Target, the HTH-type transcriptional regulator ImmR from Bacillota: MNFKSMGQKIKRARERKGYTQEELAERVNLSVQHISVIERGIKAPRLETFLNIANELDVDADYLLADLLNVSEQLTSNELYDMMAEVSKKEKRRILEVVKVLIEMADK

Starting antibody Fv: VH: QITLKESGPTLVKPTQTLTLTCTVSGFSLTRSAVHWIRQPPGKALEWLGVIFSRGKTHYNAAFMSRLTITKDNSKNQVVLTMNNMDPVDTATYYCARLHDDPLSLAYWGQGTLVTVSS VL: DIQMTQSPSSLSASVGDRVTITCKASQDVFIVLAWYQQKPGKAPKLLIYDATKRATGVPDRFSGSGYGTDFTFTISSLQPEDIATYFCQQQFDFPYTFGQGTKLEIK

The site spans the target's helices and loops from Gln21 to Lys43. The heavy chain faces an acidic stretch, target Glu22, Glu23 and Glu26. The light chain covers target Leu30, Ser31 and Gln33 and reaches across to Arg40, Ile42 and Lys43. Residues are numbered sequentially along each chain. All structures and changes in binding here are computed, and none is confirmed by measurement.

## Variant 1: light-chain 94

Light-chain Phe94, in CDR-L3, rests against target Leu30 and Ser31. Do we expect Phe94Leu to make this binder stickier?

Prediction: No, far less sticky. The variant has no reliable placement on the target, so its contacts cannot be read. Leucine may be a poor substitute for a broad, flat ring against this loop. The starting design remains the parent, the best so far and the base for the next swap.

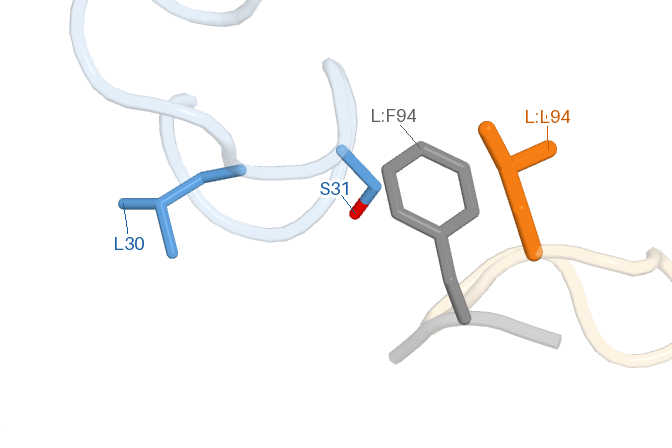
Light-chain Phe94Leu beside target Leu30 and Ser31, with the old side chain gray, the new one orange and target residues blue. Dashes in these pictures mark polar contacts in a single prediction; the text goes by what most predictions agree on, which may be fewer bonds.

## Variant 2: light-chain 93

Next door, light-chain Asp93 only grazes target Ser31. Would Asp93Tyr be a gain or a loss for predicted binding?

Prediction: Neither one. The tyrosine finds no lasting partner, and although contacts shift elsewhere, this side chain seems to contribute little. We keep the parent.

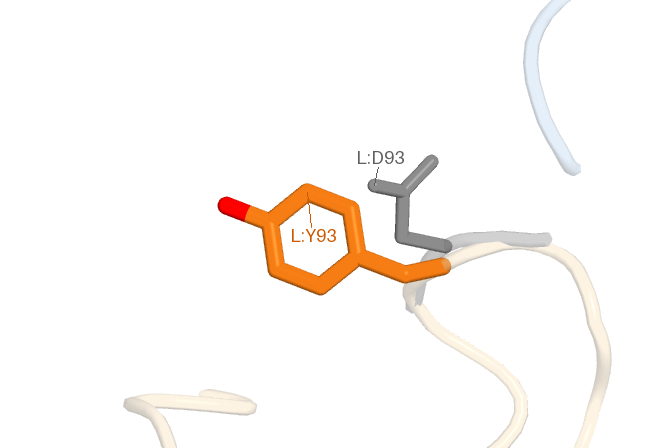
Light-chain Asp93Tyr, with no target residue near enough to draw.

## Variant 3: heavy-chain 52 and light-chain 92

Heavy-chain Phe52, in CDR-H2, lies against target Glu22 and Glu26. Light-chain Phe92 touches target His34, Val37 and Lys43, and its backbone hydrogen-bonds to Ser31. What happens if we go with Phe52Lys + Phe92Asn?

Prediction: Binding gets far weaker, and no trustworthy complex emerges. Lysine might seem suited to glutamates, but trading two rings for polar side chains probably costs packing. We cannot divide the blame between the swaps.

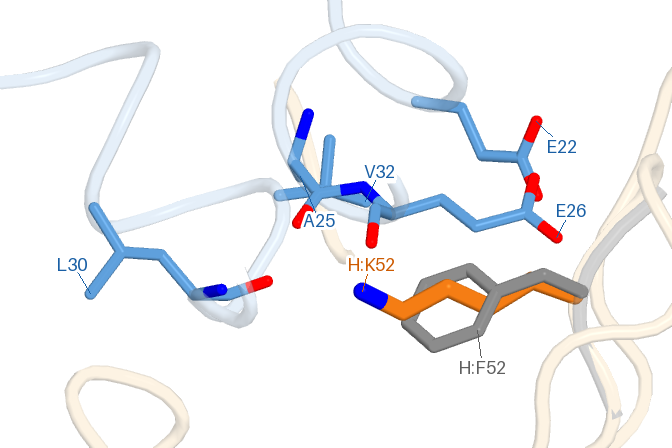
Heavy-chain Phe52Lys, overlaid on the parent's pose, with target Glu22, Ala25, Glu26, Leu30 and Val32.

## Variant 4: heavy-chain 52

Now only heavy-chain Phe52, the ring against target Glu22 and Glu26, changes. Should Phe52Ile be a stronger or weaker binder than the parent?

Prediction: Much weaker. The pose is again uncertain. Being hydrophobic is apparently not enough here, and branched isoleucine may lack the ring's reach and flat face.

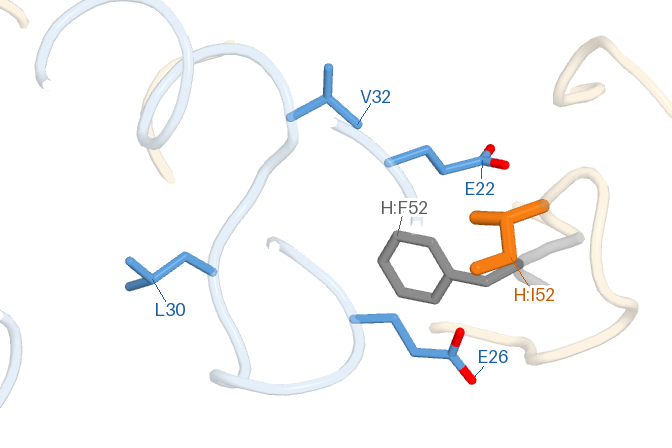
Heavy-chain Phe52Ile with target Glu22, Glu26, Leu30 and Val32.

## Variant 5: light-chain 91

Light-chain Gln91 leans on target Gln33 and makes a backbone hydrogen bond to target Ser31. Is Gln91Leu better, worse or the same as the parent?

Prediction: Far worse. Losing a polar amide beside target Gln33 may matter, but there is no dependable structure to show why. The parent stays.

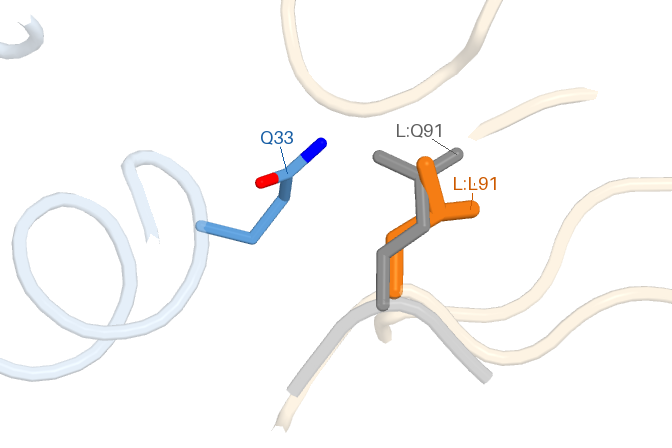
Light-chain Gln91Leu beside target Gln33.

## Variant 6: heavy-chain 52

Return to heavy-chain Phe52 and its contacts with target Glu22 and Glu26. Do we expect Phe52Trp to make the binder stickier?

Prediction: Yes, stickier. Tryptophan lies against target Ala25 and Glu26. Target Glu22 trades its hydrogen bonds with heavy-chain Ser53 for one with the backbone of heavy-chain Ala33, while heavy-chain His99 loses its bond to target Gln33. The larger ring plausibly covers more of the helix, since even glutamate offers a nonpolar stem to rest on. This variant becomes the parent.

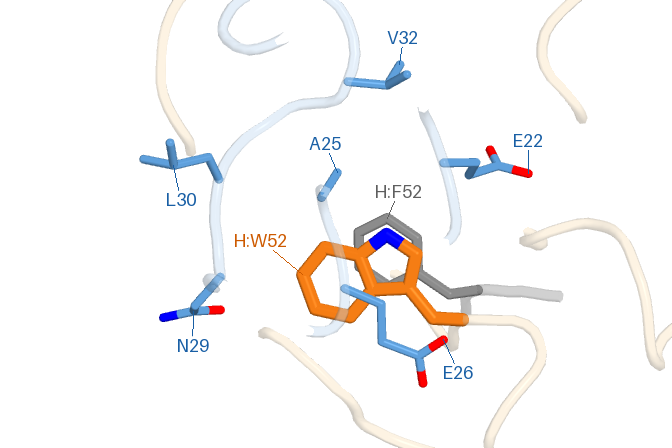
Heavy-chain Phe52Trp with target Glu22, Ala25, Glu26, Asn29, Leu30 and Val32.

## Variant 7: light-chain 91

In the new parent, light-chain Gln91 still meets target Ser31 and Gln33. Would Gln91Leu be a gain or a loss in this setting?

Prediction: A loss. Leucine keeps both contacts, but the heavy-chain bonds to target Glu22 rearrange, and heavy-chain Gly55 loses its bond to target Glu26. The cost may be indirect, as the local contacts do not explain it. We keep the parent.

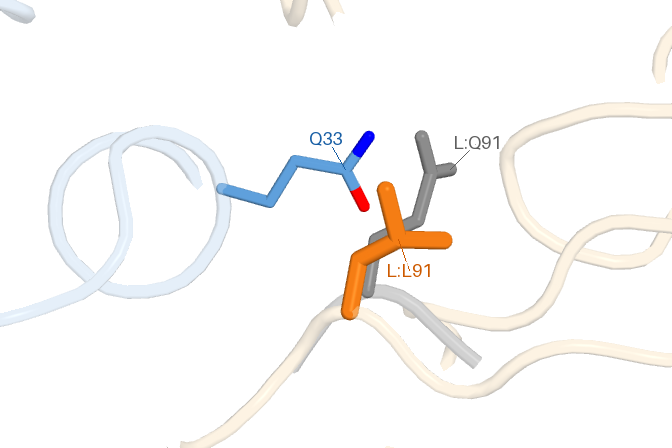
Light-chain Gln91Leu next to target Gln33.

## Variant 8: heavy-chain 58

Heavy-chain His58 hydrogen-bonds to target Asn29. What happens to modelled binding with His58Asn?

Prediction: It is roughly unchanged. Asparagine bonds to the same partner, and heavy-chain Trp52 adds a contact with target Val32. Either polar side chain seems able to do the job, and histidine stays.

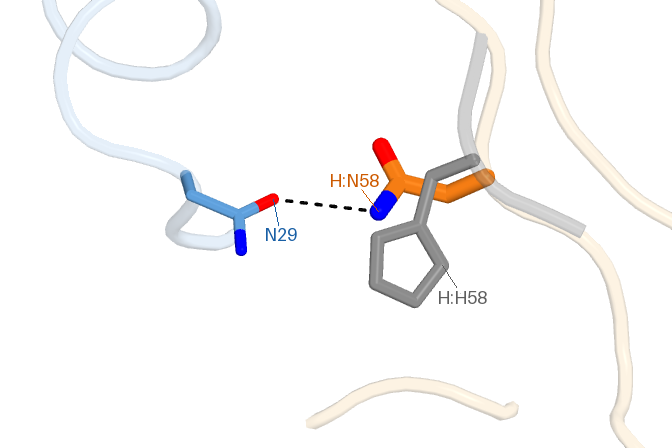
Heavy-chain His58Asn beside target Asn29.

## Variant 9: heavy-chain 31

Heavy-chain Arg31, in CDR-H1, just brushes target Thr20 and Glu22. Is Arg31His better, worse or the same?

Prediction: The same. Histidine only skims target Glu22. The arginine makes no salt bridge, so there is probably little to lose by removing its charge. The parent is unchanged.

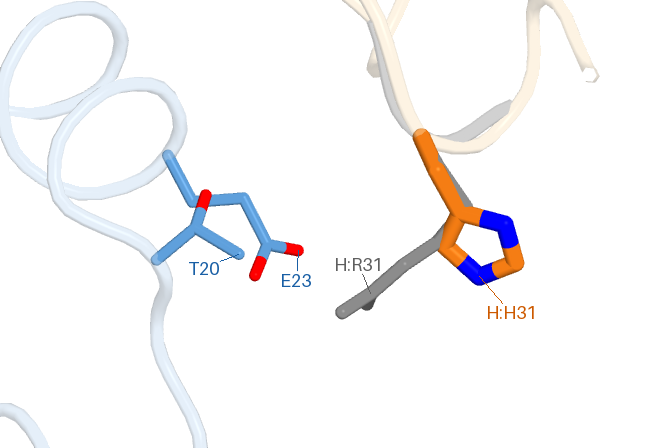
Heavy-chain Arg31His with target Thr20 and Glu23.

## Variant 10: heavy-chain 55

The backbone of heavy-chain Gly55 hydrogen-bonds to target Glu26. Do we expect Gly55Val to bind more strongly or more weakly?

Prediction: More weakly. The bond disappears and valine hardly reaches that glutamate, although contacts form elsewhere. Glycine likely permits a turn in CDR-H2 that branched valine resists, and it stays.

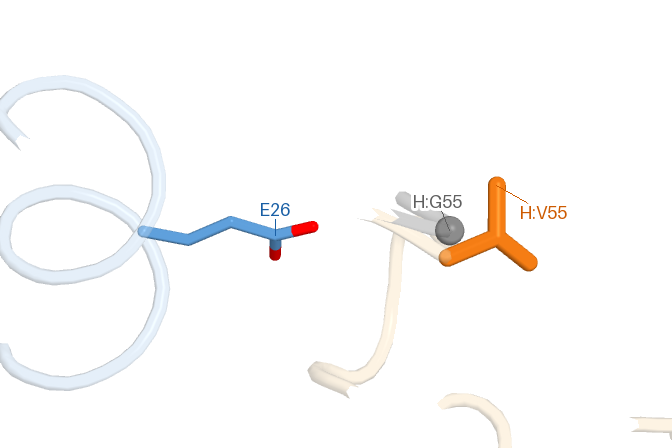
Heavy-chain Gly55Val beside target Glu26.

## Variant 11: light-chain 92

Light-chain Phe92 sits against target His34, Val37 and Lys43, with a backbone bond to Ser31. Does Phe92Leu make the modelled binder stickier?

Prediction: Yes, stickier. Leucine gives up target Val37, keeps the other contacts and adds a backbone hydrogen bond to target His34. Light-chain Val32 picks up target Val37, and heavy-chain Asp100 meets target Val32. A smaller hydrophobic side chain may let the loop settle more comfortably. We carry this swap forward.

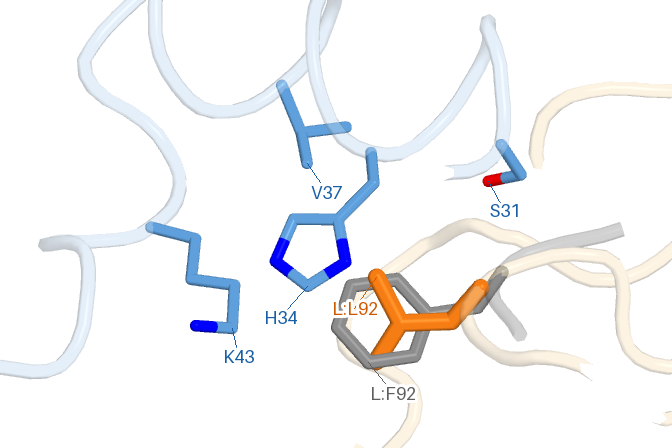
Light-chain Phe92Leu with target Ser31, His34, Val37 and Lys43.

## Variant 12: heavy-chain 32 and light-chain 94

Heavy-chain Ser32 scarcely reaches target Glu22, while light-chain Phe94 covers target Leu30 and Ser31. Would Ser32Leu + Phe94Ser be a gain or a loss?

Prediction: A large loss. Neither new residue holds a contact, and heavy-chain Trp52 and His58 both let go of target Asn29. Removing the ring is a reasonable suspect, given light-chain Phe94Leu, but this pair does not isolate it. The parent stays.

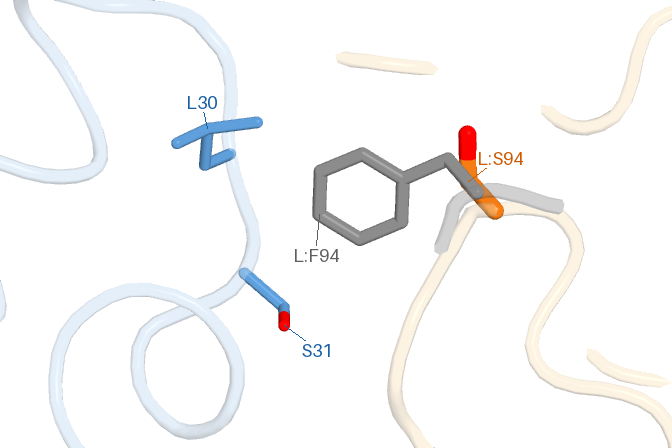
Light-chain Phe94Ser beside target Leu30 and Ser31.

## Variant 13: heavy-chain 32 and light-chain 91

Heavy-chain Ser32 lies at the edge of target Glu22, and light-chain Gln91 contacts target Ser31 and Gln33. What happens if we go with Ser32Lys + Gln91Leu?

Prediction: Binding improves. Lysine forms a salt bridge with target Glu22, and leucine retains glutamine's contacts. Heavy-chain Leu103 engages target Val32 and Gln33 as heavy-chain Asp100 loses its contact, and light-chain Tyr96 shifts from target Ser31 to Gln33.

The salt bridge is a tempting explanation, since Gln91Leu alone fares poorly on earlier parents. But the lysine is never tried alone, and the neighboring light-chain position 92 has since changed, so the credit belongs to the pair. Both swaps enter the parent.

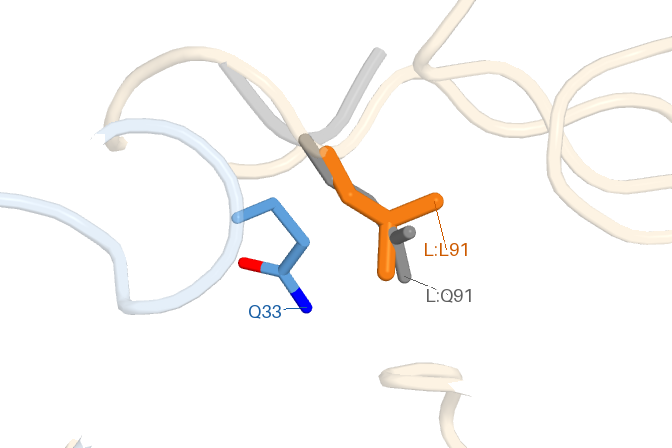
Light-chain Gln91Leu with target Gln33.

## Variant 14: light-chain 30

Light-chain Phe30, in CDR-L1, rests on target Ile42 and Lys43. Is Phe30Tyr better, worse or the same?

Prediction: The same. Tyrosine touches both residues, which suggests that the ring does the work and the hydroxyl adds little. Phenylalanine stays.

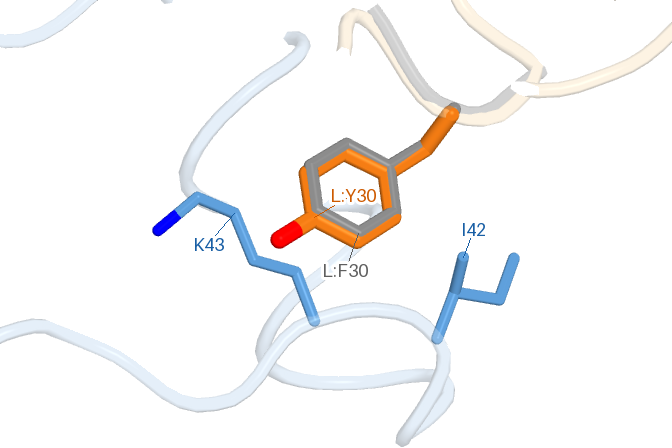
Light-chain Phe30Tyr beside target Ile42 and Lys43.

## Variant 15: light-chain 50 and 53

In CDR-L2, light-chain Asp50 forms a salt bridge with target Arg40, while light-chain Lys53 puts a positive charge near that arginine. Should Asp50Phe + Lys53Leu be a stronger or weaker binder?

Prediction: Weaker. Phenylalanine only grazes target Ser36 and Arg40, leucine has no stable partner, and heavy-chain Leu103 loses its packing against target Gln33. Losing the salt bridge probably outweighs any relief from repulsion, though the swaps are not tested separately. Neither is kept.

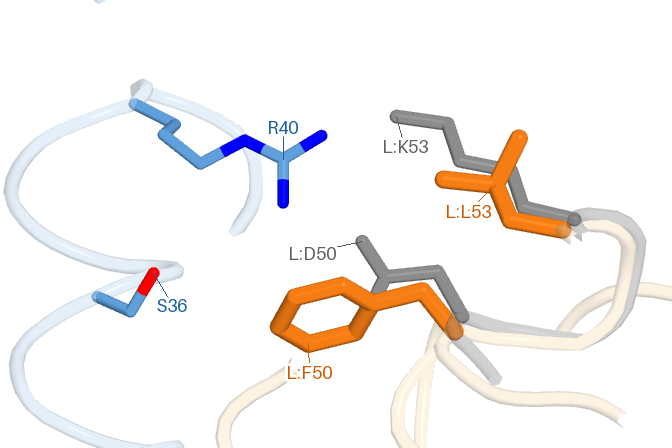
Light-chain Asp50Phe + Lys53Leu with target Ser36 and Arg40.

## Variant 16: light-chain 93

In this parent, light-chain Asp93 hydrogen-bonds to target His34. Do we expect Asp93Glu to make the binder stickier?

Prediction: No, about equally sticky. Glutamate merely brushes target Ser31, His34 and Arg46, so the lost bond appears to be worth little. We keep aspartate.

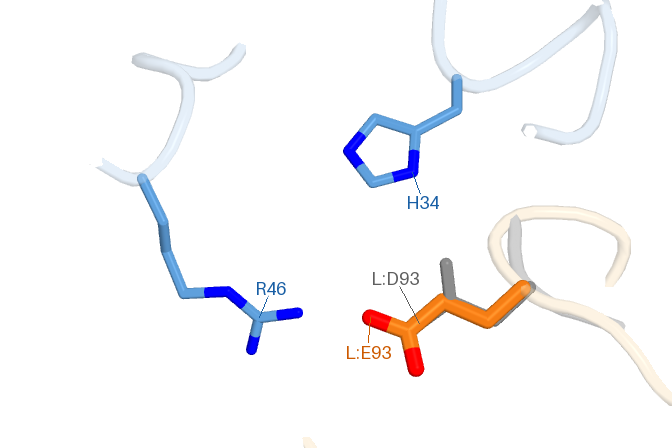
Light-chain Asp93Glu with target His34 and Arg46.

## What does this target want?

The best design is variant 13, which carries heavy-chain Ser32Lys + Phe52Trp and light-chain Gln91Leu + Phe92Leu. It is predicted to bind far better than the start.

Its sequence: VH: QITLKESGPTLVKPTQTLTLTCTVSGFSLTRKAVHWIRQPPGKALEWLGVIWSRGKTHYNAAFMSRLTITKDNSKNQVVLTMNNMDPVDTATYYCARLHDDPLSLAYWGQGTLVTVSS VL: DIQMTQSPSSLSASVGDRVTITCKASQDVFIVLAWYQQKPGKAPKLLIYDATKRATGVPDRFSGSGYGTDFTFTISSLQPEDIATYFCQQLLDFPYTFGQGTKLEIK

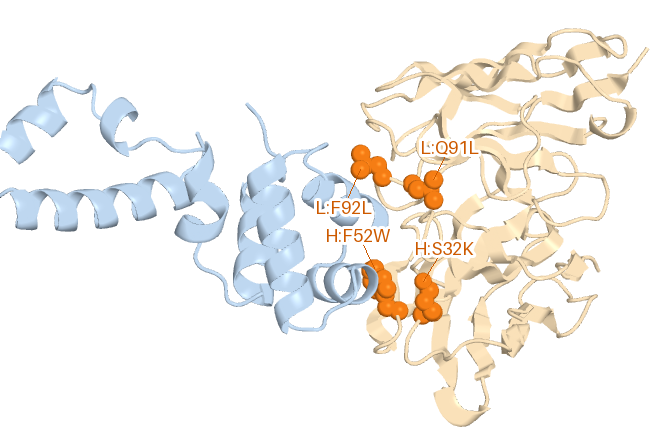
The whole final complex, with the target pale blue, the binder pale orange and side chains that differ from the start as orange spheres.

Against the target's acidic helix, the predictions favor a large aromatic at heavy-chain 52, with tryptophan ahead of phenylalanine and isoleucine far behind. They also favor glycine at heavy-chain 55, in a loop whose backbone holds target Glu26. Lysine at heavy-chain 32 reaches target Glu22 and is favored together with leucine at light-chain 91, a swap that loses whenever it is tried alone.

On the light-chain side, they favor phenylalanine at 94 against target Leu30 and Ser31, leucine at 92 against target His34 and Lys43, and probably aspartate at 50 opposite target Arg40. Either ring tried serves at light-chain 30, and either hydrogen-bonding side chain at heavy-chain 58. The swaps at heavy-chain 31 and light-chain 93 make little difference.

The predictions argue against removing the rings at heavy-chain 52 and light-chain 94, putting a branched residue at heavy-chain 55, or replacing the charged pair near target Arg40 with hydrophobic side chains.